# Reading a minibinder interface on a YdhG-like protein

An arginine projects from a helix of this bacterial YdhG-like domain-containing protein, at the heart of the binding site. Around it lie a glutamate, a few leucines, and loops bearing lysines and small polar residues. The binder is a 63-residue minibinder with two helices. All structures and outcomes here are computed, not measured, and real binding may differ.

Target sequence: MSKLKITTNPEFEAKLETYPDFVRDKLKDLRELVIETAEEIPEITDLEETLKWGEPSFLTKTGSTLRMDWKKKNPNQYQMYFKCTSRLVETFKLVFGDLFEYEKNRAIIFQLDQEIPVIELKKCIKATLMYHKVKNDLTLGI

Starting binder: GFSNMTKEEVEETIERLTRLEIQLYMMLERAKNGGSPEYRRMVERAKRAVERRLEQAERRLNQ

In silico complex, binder last:
């Protein structure tokens, strides 16, 4: 496997520590899934962790921006966000259906007590991190 | 254009456009094994038009 270089903005780390205790580890688990997925993709040699709109965000040269967050207005859930004008969420709906809960064309929603379907979520993450390489495939390589 | 639409209406239009885009990709996939070059070009033009419309919608959401 290629060795992945991760560049992390200190504000990304600081933002993760601002979340309430009950959800902080869940967002850190999502972070680890993104890193693990990027490590498995030979074409991805660099992953940037930064803030976009105050939200923890993951950038690759080959992909669309992947974001995650927890919102005080909905304390019992947390989310992964995708560019709403991409085909990402509509393709996830096509392939996985109600395995995930979605918000419009922009998000996958996780409940705090949900066991995450890791294999399927990693496929969504991979499609996002490689979006510019897979965007012409019907199912985005899924 | 999008200037007369609420952001929620723009988001609903994006959902319809991305569903249409998926249908256009399905048409191209089926045409790989026997579709005429003219038909494939027509579908490709439709895809580019949808992409341009999605770019306009994105700019509206960012305003």
């Amino acid at each position: 496997m290629s060795k992945l270089k991760i560049t992390t903005n200190p504000e990304f780390e600081a933002k993760l520590e601002t979340y309430p205790d009950f959800v902080r580890d869940k967002l850190k688990d999502l972070r680890e899934l993104v890193i693990e997925t990027a490590e498995e993709i030979p074409e991805i040699t660099d992953l940037e962790e930064t803030l976009k709109w105050g939200e923890p965000s993951f950038l690759t040269k080959t992909g669309s921006t992947l974001r995650m967050d927890w919102k005080k207005k909905n304390p019992n859930q947390y989310q992964m966000y995708f560019k709403c004008t991409s085909r990402l969420v509509e393709t996830f709906k096509l392939v996985f259906g109600d395995l995930f809960e979605y918000e419009k064309n922009r998000a996958i929603i996780f409940q705090l007590d949900q066991e995450i379907p890791v294999i399927e979520l990693k496929k969504c993450i991979k499609a996002t991190l490689m979006y510019h390489k897979v965007k012409n495939d019907l199912t985005l390589g899924i | 254009g999008f200037s007369n639409m609420t952001k929620e209406e723009v988001e609903e239009t994006i959902e319809r456009l991305t569903r249409l885009e998926i249908q256009l990709y399905m048409m191209l996939e089926r045409a790989k094994n026997g579709g005429s070059p003219e038909y494939r070009r027509m579908v490709e033009r439709a895809k580019r038009a949808v992409e341009r419309r999605l770019e306009q919608a994105e700019r509206r959401l960012n305003q």

Each mutant is made from, and compared with, the template, meaning the best design so far. Residues belong to the binder unless identified as the target's.

## Mutant 1

Q: Is Arg19→Glu/Tyr25→Gln/Glu58→Met a gain or a loss for binding?

A: A large predicted loss. In the template, Arg19 on helix 1 forms a salt bridge with target Glu90, and Glu58 on helix 2 with target Lys83. Tyr25, on helix 1, hydrogen-bonds to the target's Asn136 and Lys135 backbone. The mutant cannot be placed reliably, and no single substitution can be blamed.

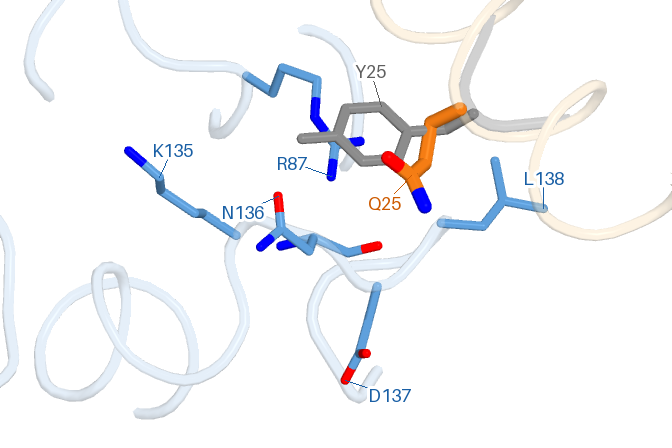
Tyr25→Gln laid onto the template's pose near target Arg87, Lys135 and Asn136, with the old side chain gray, the new one orange and target residues blue. These views use one predicted model apiece and draw its polar contacts as dashes; the text follows the consensus of the predictions, so the two can differ.

## Mutant 2

Q: Does Glu21→Arg/Glu58→Gln reduce affinity for the target?

A: Yes, predicted affinity falls sharply, and no dependable binding mode emerges. Glu21, on helix 1, rests against target Arg87, where another arginine would plausibly be repelled. Gln58 lacks the charge that pairs with target Lys83, so either substitution could be responsible.

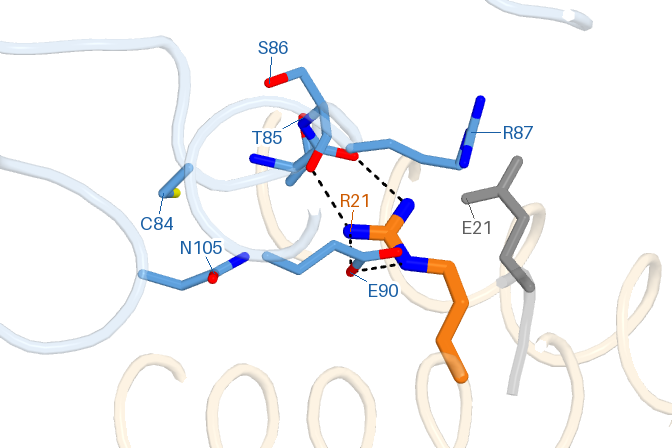
Glu21→Arg with target Thr85, Arg87 and Glu90.

## Mutant 3

Q: What's the verdict on Arg19→Leu/Leu61→Ala?

A: Unfavorable, with much weaker predicted binding. Leucine cannot reproduce Arg19's salt bridge to target Glu90. Leu61 only grazes target Cys84, though it might also support helix 2. The mutant's position is too uncertain to separate these possibilities.

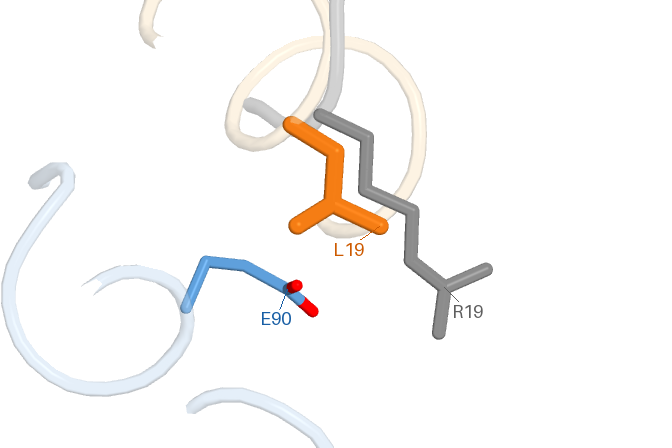
Arg19→Leu on the template's pose, beside target Glu90.

## Mutant 4

Q: Should Glu11→Tyr/Glu21→His/Tyr25→His be considered a downgrade from the template?

A: Yes, a steep predicted downgrade, with no clear docking arrangement. Helix 1 gives up the acid that bridges to target Lys104 and the acid beside target Arg87. His25 is also shorter than the tyrosine that reaches the backbone of target Lys135. Any of these may contribute.

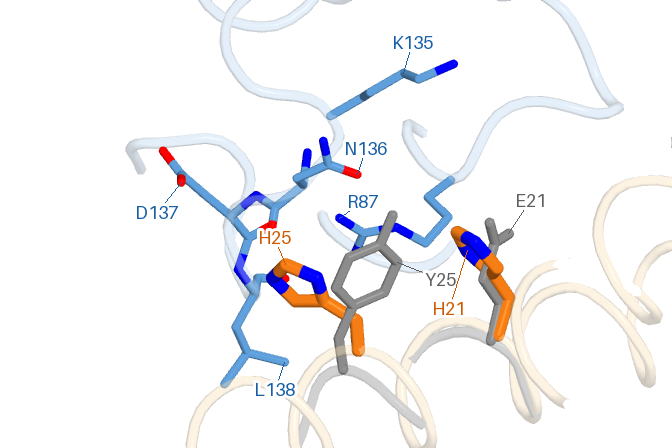
Glu21→His/Tyr25→His on the template's pose, near target Arg87, Lys135 and Asn136.

## Mutant 5

Q: I need a binder at least as good as the template. Does Glu15→Asp/Tyr25→Phe clear that bar?

A: No, it is predicted to fall far short. Glu15, on helix 1, lies against target Lys104 and Asn105, and aspartate shortens its reach. Phenylalanine keeps Tyr25's ring but lacks its hydrogen-bonding hydroxyl. Both look conservative, yet together they leave no trustworthy complex.

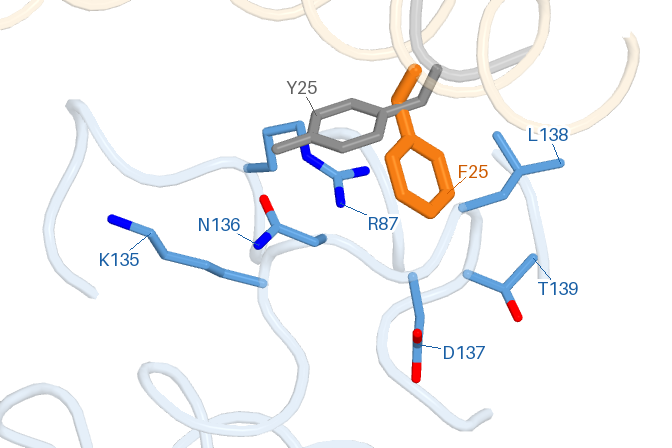
Tyr25→Phe on the template's pose, near target Arg87, Lys135 and Asn136.

## Mutant 6

Q: Is binding gained or reduced with Tyr25→Glu?

A: Reduced, according to the prediction. Tyrosine packs against target Arg87 and Asn136 while hydrogen-bonding to the target's loop. Glutamate's charge might seem to suit the arginine, but the mutant finds no convincing placement. The ring, its hydroxyl or both probably offer more than that charge.

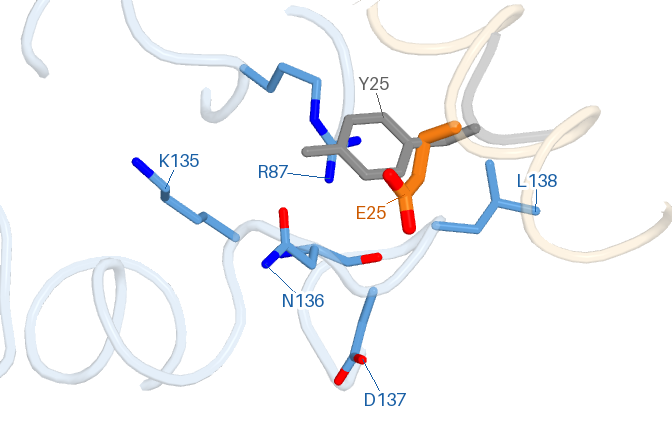
Tyr25→Glu on the template's pose, near target Arg87, Asn136 and Leu138.

## Mutant 7

Q: Would you call Glu21→Tyr/Ile22→Gly a gain or a loss?

A: A heavy loss in computed binding, with the new contacts unresolved. A bulky ring replaces the acid beside target Arg87, and glycine removes the side chain resting on target Glu90. Glycine also tends to loosen helices, so helix 1 itself may suffer.

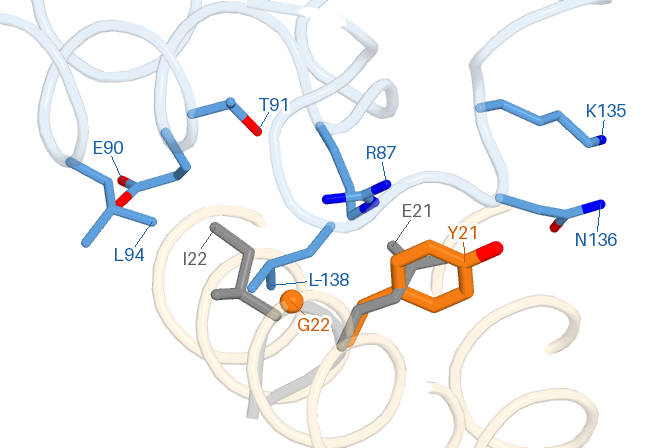
Glu21→Tyr/Ile22→Gly on the template's pose, near target Arg87, Glu90 and Thr91.

## Mutant 8

Q: Does Ile22→Ser reduce the binder's affinity?

A: Yes, expected affinity drops greatly. Ile22 packs against target Glu90, whereas the serine mutant has no reliable fit. Even a charged residue offers carbon atoms to pack against, and serine is probably too small or too polar to cover them.

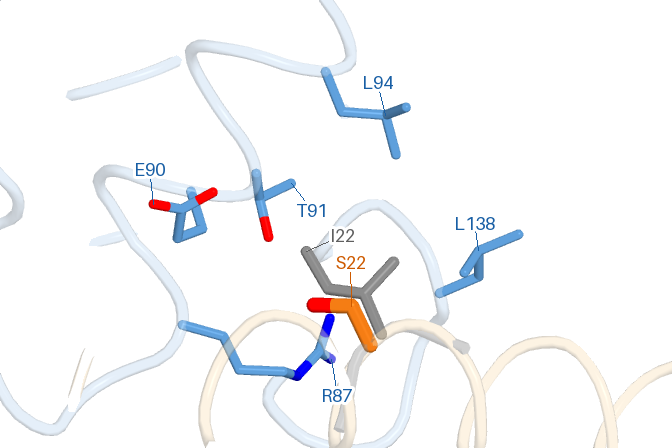
Ile22→Ser on the template's pose, near target Arg87, Glu90 and Leu94.

## Mutant 9

Q: What's the verdict on Glu15→Asp alone?

A: Unfavorable: modelled binding is far weaker, and the binder's position becomes uncertain. The charge is unchanged, which points to shorter reach toward target Lys104 and Asn105, or to aspartate's poorer fit in a helix. This substitution could by itself account for mutant 5.

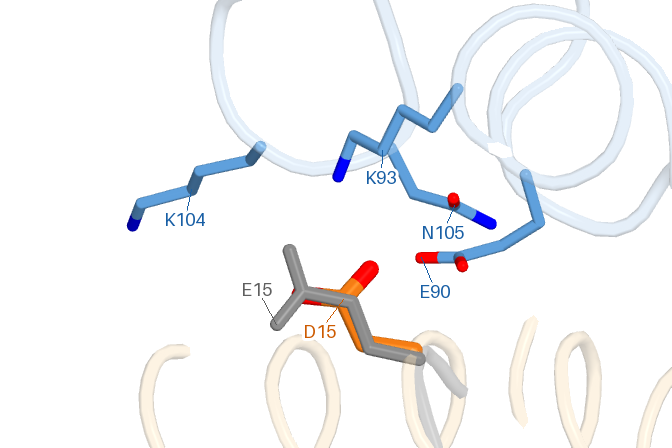
Glu15→Asp on the template's pose, near target Glu90, Lys104 and Asn105.

## Mutant 10

Q: Is Glu15→Gln/Glu21→Trp/Met26→Trp a downgrade from the template?

A: Yes, a severe predicted downgrade, without a well-defined complex. Glutamine preserves Glu15's length beside target Lys104 and Asn105. The tryptophans may crowd the places where Glu21 meets target Arg87 and Met26 meets target Leu94 and Leu138, but their effects are not isolated.

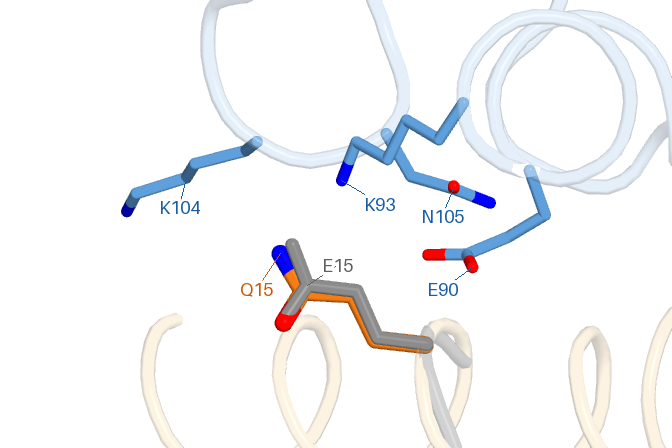
Glu15→Gln on the template's pose, near target Glu90, Lys104 and Asn105.

## Mutant 11

Q: Is Ile14→Val/Glu58→Asp at least as good as the template?

A: Yes, it is predicted to surpass it, and it becomes the template. Val14, on helix 1, keeps isoleucine's packing against target Cys84 and Thr85. Asp58 retains the salt bridge to target Lys83 and adds a hydrogen bond to its contact with target Thr85.

Elsewhere, Ile22 now touches target Thr91 and Glu29 reaches target Leu138, while target Glu90 loses Thr18's packing and Arg19's salt bridge. The shorter side chains may let the binder settle differently, though neither earns the credit alone.

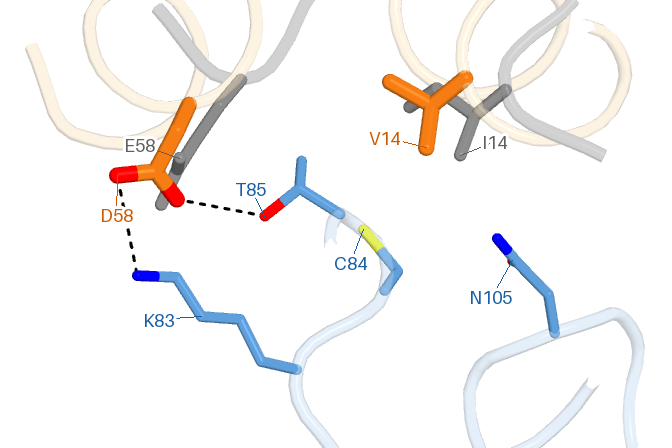
Ile14→Val/Glu58→Asp with target Lys83, Cys84 and Thr85.

## Mutant 12

Q: Is binding gained or reduced with Ile22→Val?

A: Gained, in the prediction, so Val22 joins the template. Isoleucine contacts target Arg87, Glu90 and Thr91, and valine lets go of the threonine. That lost contact does not explain the gain. Perhaps valine fits more comfortably while keeping the branched, nonpolar surface that serine and glycine lack.

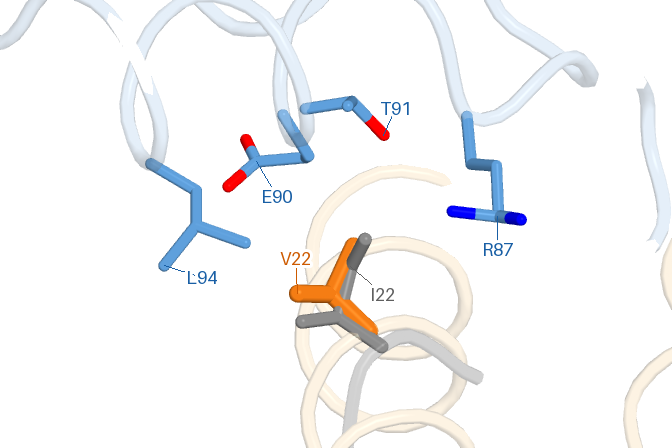
Ile22→Val with target Arg87, Glu90 and Thr91.

## Mutant 13

Q: Is Tyr25→Arg/Leu61→Arg a gain or a loss for binding?

A: A major predicted loss, leaving no credible bound arrangement. In this template, Tyr25 touches target Leu138 as well as Arg87 and Asn136, while Leu61 brushes target Cys84 and Thr85. Losing the ring may hurt, as may adding positive charges near the target's arginine and lysines.

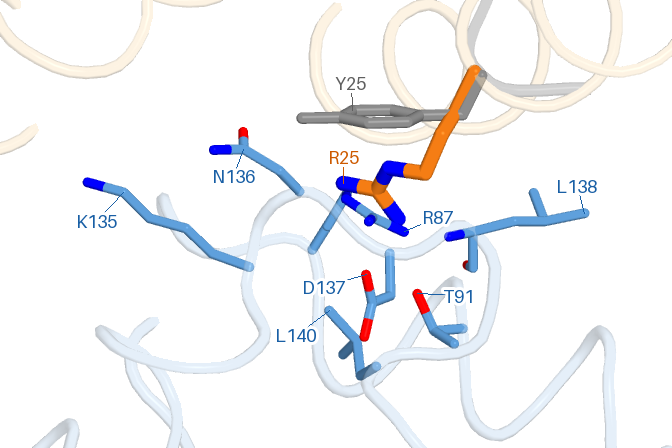
Tyr25→Arg on the template's pose, near target Arg87, Asn136 and Leu138.

## Mutant 14

Q: Does Asp58→Gln reduce affinity for the target?

A: Yes, computed affinity decreases. Glutamine still hydrogen-bonds to target Thr85 and touches target Lys83, but the salt bridge is gone. New packing between Thr18 and target Thr85 does not compensate, which suggests that negative charge matters at position 58.

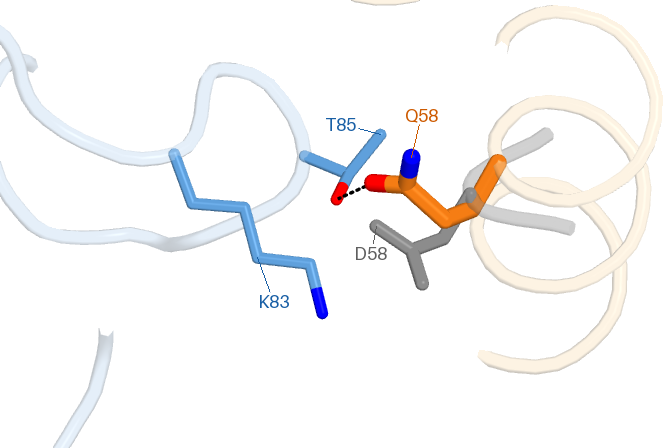
Asp58→Gln with target Lys83 and Thr85.

## Mutant 15

Q: What's the verdict on Tyr25→Phe/Asp58→Val/Gln63→His?

A: Unfavorable, with far weaker binding expected. Phe25 keeps the ring's packing and adds target Asp137, but loses the hydrogen bonds to target Lys135 and Asn136. Val58 merely rests on target Thr85, without aspartate's polar bonds. At the binder's tail, His63 gives up a faint contact with target Trp53.

Glu15 also ends up near the like-charged target Glu90. The lost polar bonds are a plausible cause, though the blame cannot be divided.

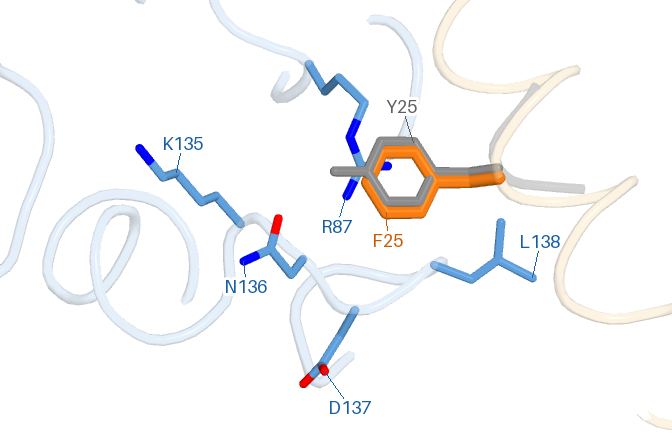
Tyr25→Phe with target Arg87, Lys135, Asn136, Asp137 and Leu138.

## Mutant 16

Q: Should Leu54→Ser be considered a downgrade?

A: Yes, a large predicted downgrade. Direct contacts do not explain it, since both side chains only skim target Thr85 from helix 2. Elsewhere, Thr18 meets target Thr85, Arg19 regains its salt bridge to target Glu90, and Glu15 approaches that same acid. Leucine may help hold the binder's helices in position.

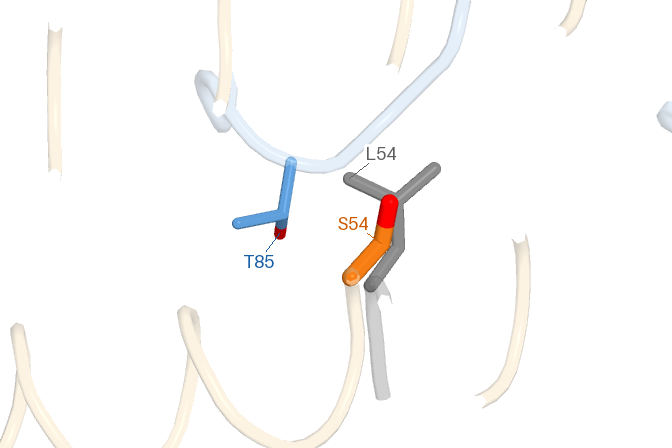
Leu54→Ser beside target Thr85.

## Mutant 17

Q: The template sets the bar. Does Glu15→Ala/Tyr25→Ser/Lys47→Leu clear it?

A: No, predicted binding falls far short, and the new contacts cannot be trusted. Alanine has little reach toward target Lys104 and Asn105, and serine cannot span tyrosine's distance to target Lys135 and Asn136. Lys47, on helix 2, scarcely meets target Asn136, although its replacement may also contribute.

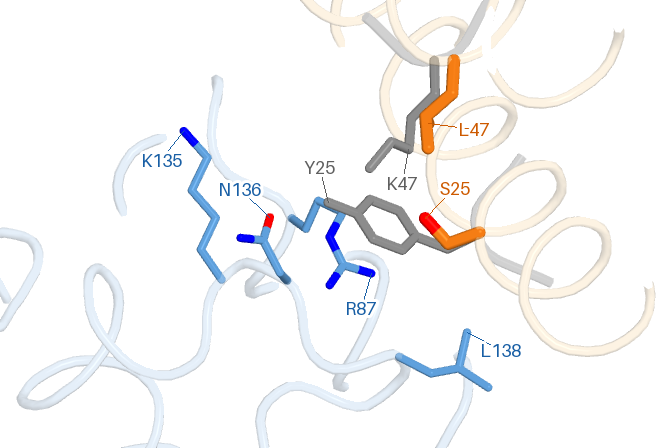
Tyr25→Ser/Lys47→Leu with target Arg87, Lys135 and Asn136.

## Mutant 18

Q: Is binding gained or reduced with Glu15→Gln/Thr18→Val/Glu29→Asp?

A: Gained, as modelled, and all three helix 1 substitutions enter the template. Val18 trades threonine's hydrogen bond to target Asn105 for packing against target Thr85, Arg87 and Glu90, while Val22 leaves that glutamate. Gln15 stays against target Lys104 and Asn105, and Asp29 against target Leu138. Added nonpolar packing and less negative charge near target Glu90 may both help, but neither is tested alone.

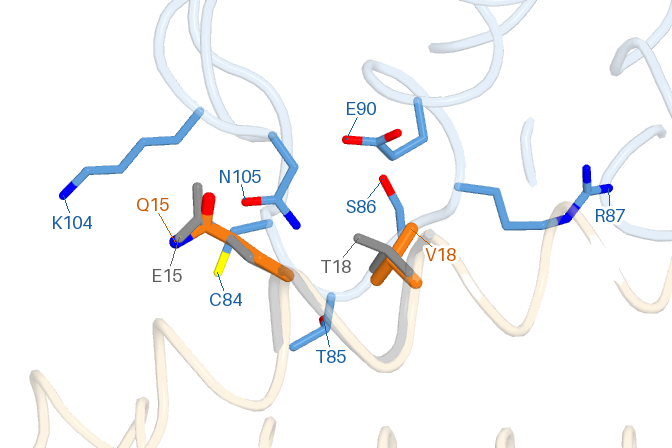
Glu15→Gln/Thr18→Val with target Thr85, Arg87, Glu90, Lys104 and Asn105.

## What this target wants

The best design is mutant 18, which carries Ile14→Val/Glu15→Gln/Thr18→Val/Ile22→Val/Glu29→Asp/Glu58→Asp. It is predicted to bind far better than the start, with a confidently modelled interface.

Final binder: GFSNMTKEEVEETVQRLVRLEVQLYMMLDRAKNGGSPEYRRMVERAKRAVERRLEQADRRLNQ

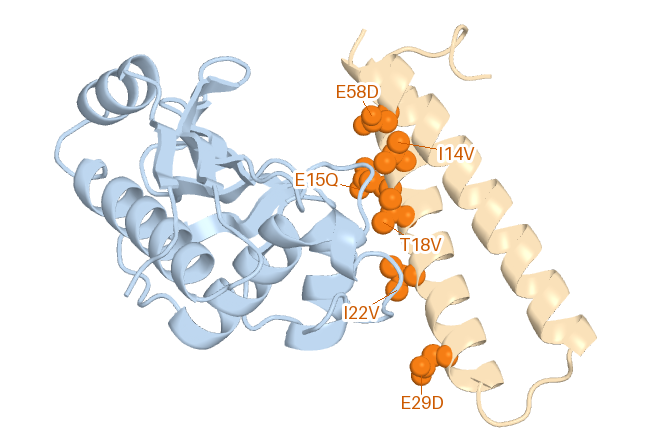
The whole final complex, with the target pale blue, the binder pale orange and side chains that differ from the start as orange spheres.

The predictions favor compact nonpolar side chains along helix 1, where valines 14, 18 and 22 cover target Cys84, Thr85, Arg87 and Glu90. Only Val22's benefit is shown in isolation. Glu21 also flanks target Arg87, Arg19 rests on target Glu90, and Met26 and Asp29 meet target Leu138.

Around that strip, they favor precisely placed polar groups. Position 25 suits tyrosine, with a ring for packing and a hydroxyl for the target's Lys135–Asn136 loop. Position 58 suits an acid, with aspartate engaging target Lys83 and Thr85. Position 15 appears to need the length of glutamine or glutamate beside target Lys104 and Asn105.

The predictions argue against aspartate at 15, serine at 22 or 54, glutamate at 25 and glutamine at 58. Every other replacement of Tyr25, and every bulky or positive replacement of Glu21, also fares badly, though only combinations test them. Leu54 is worth keeping even though it hardly meets the target.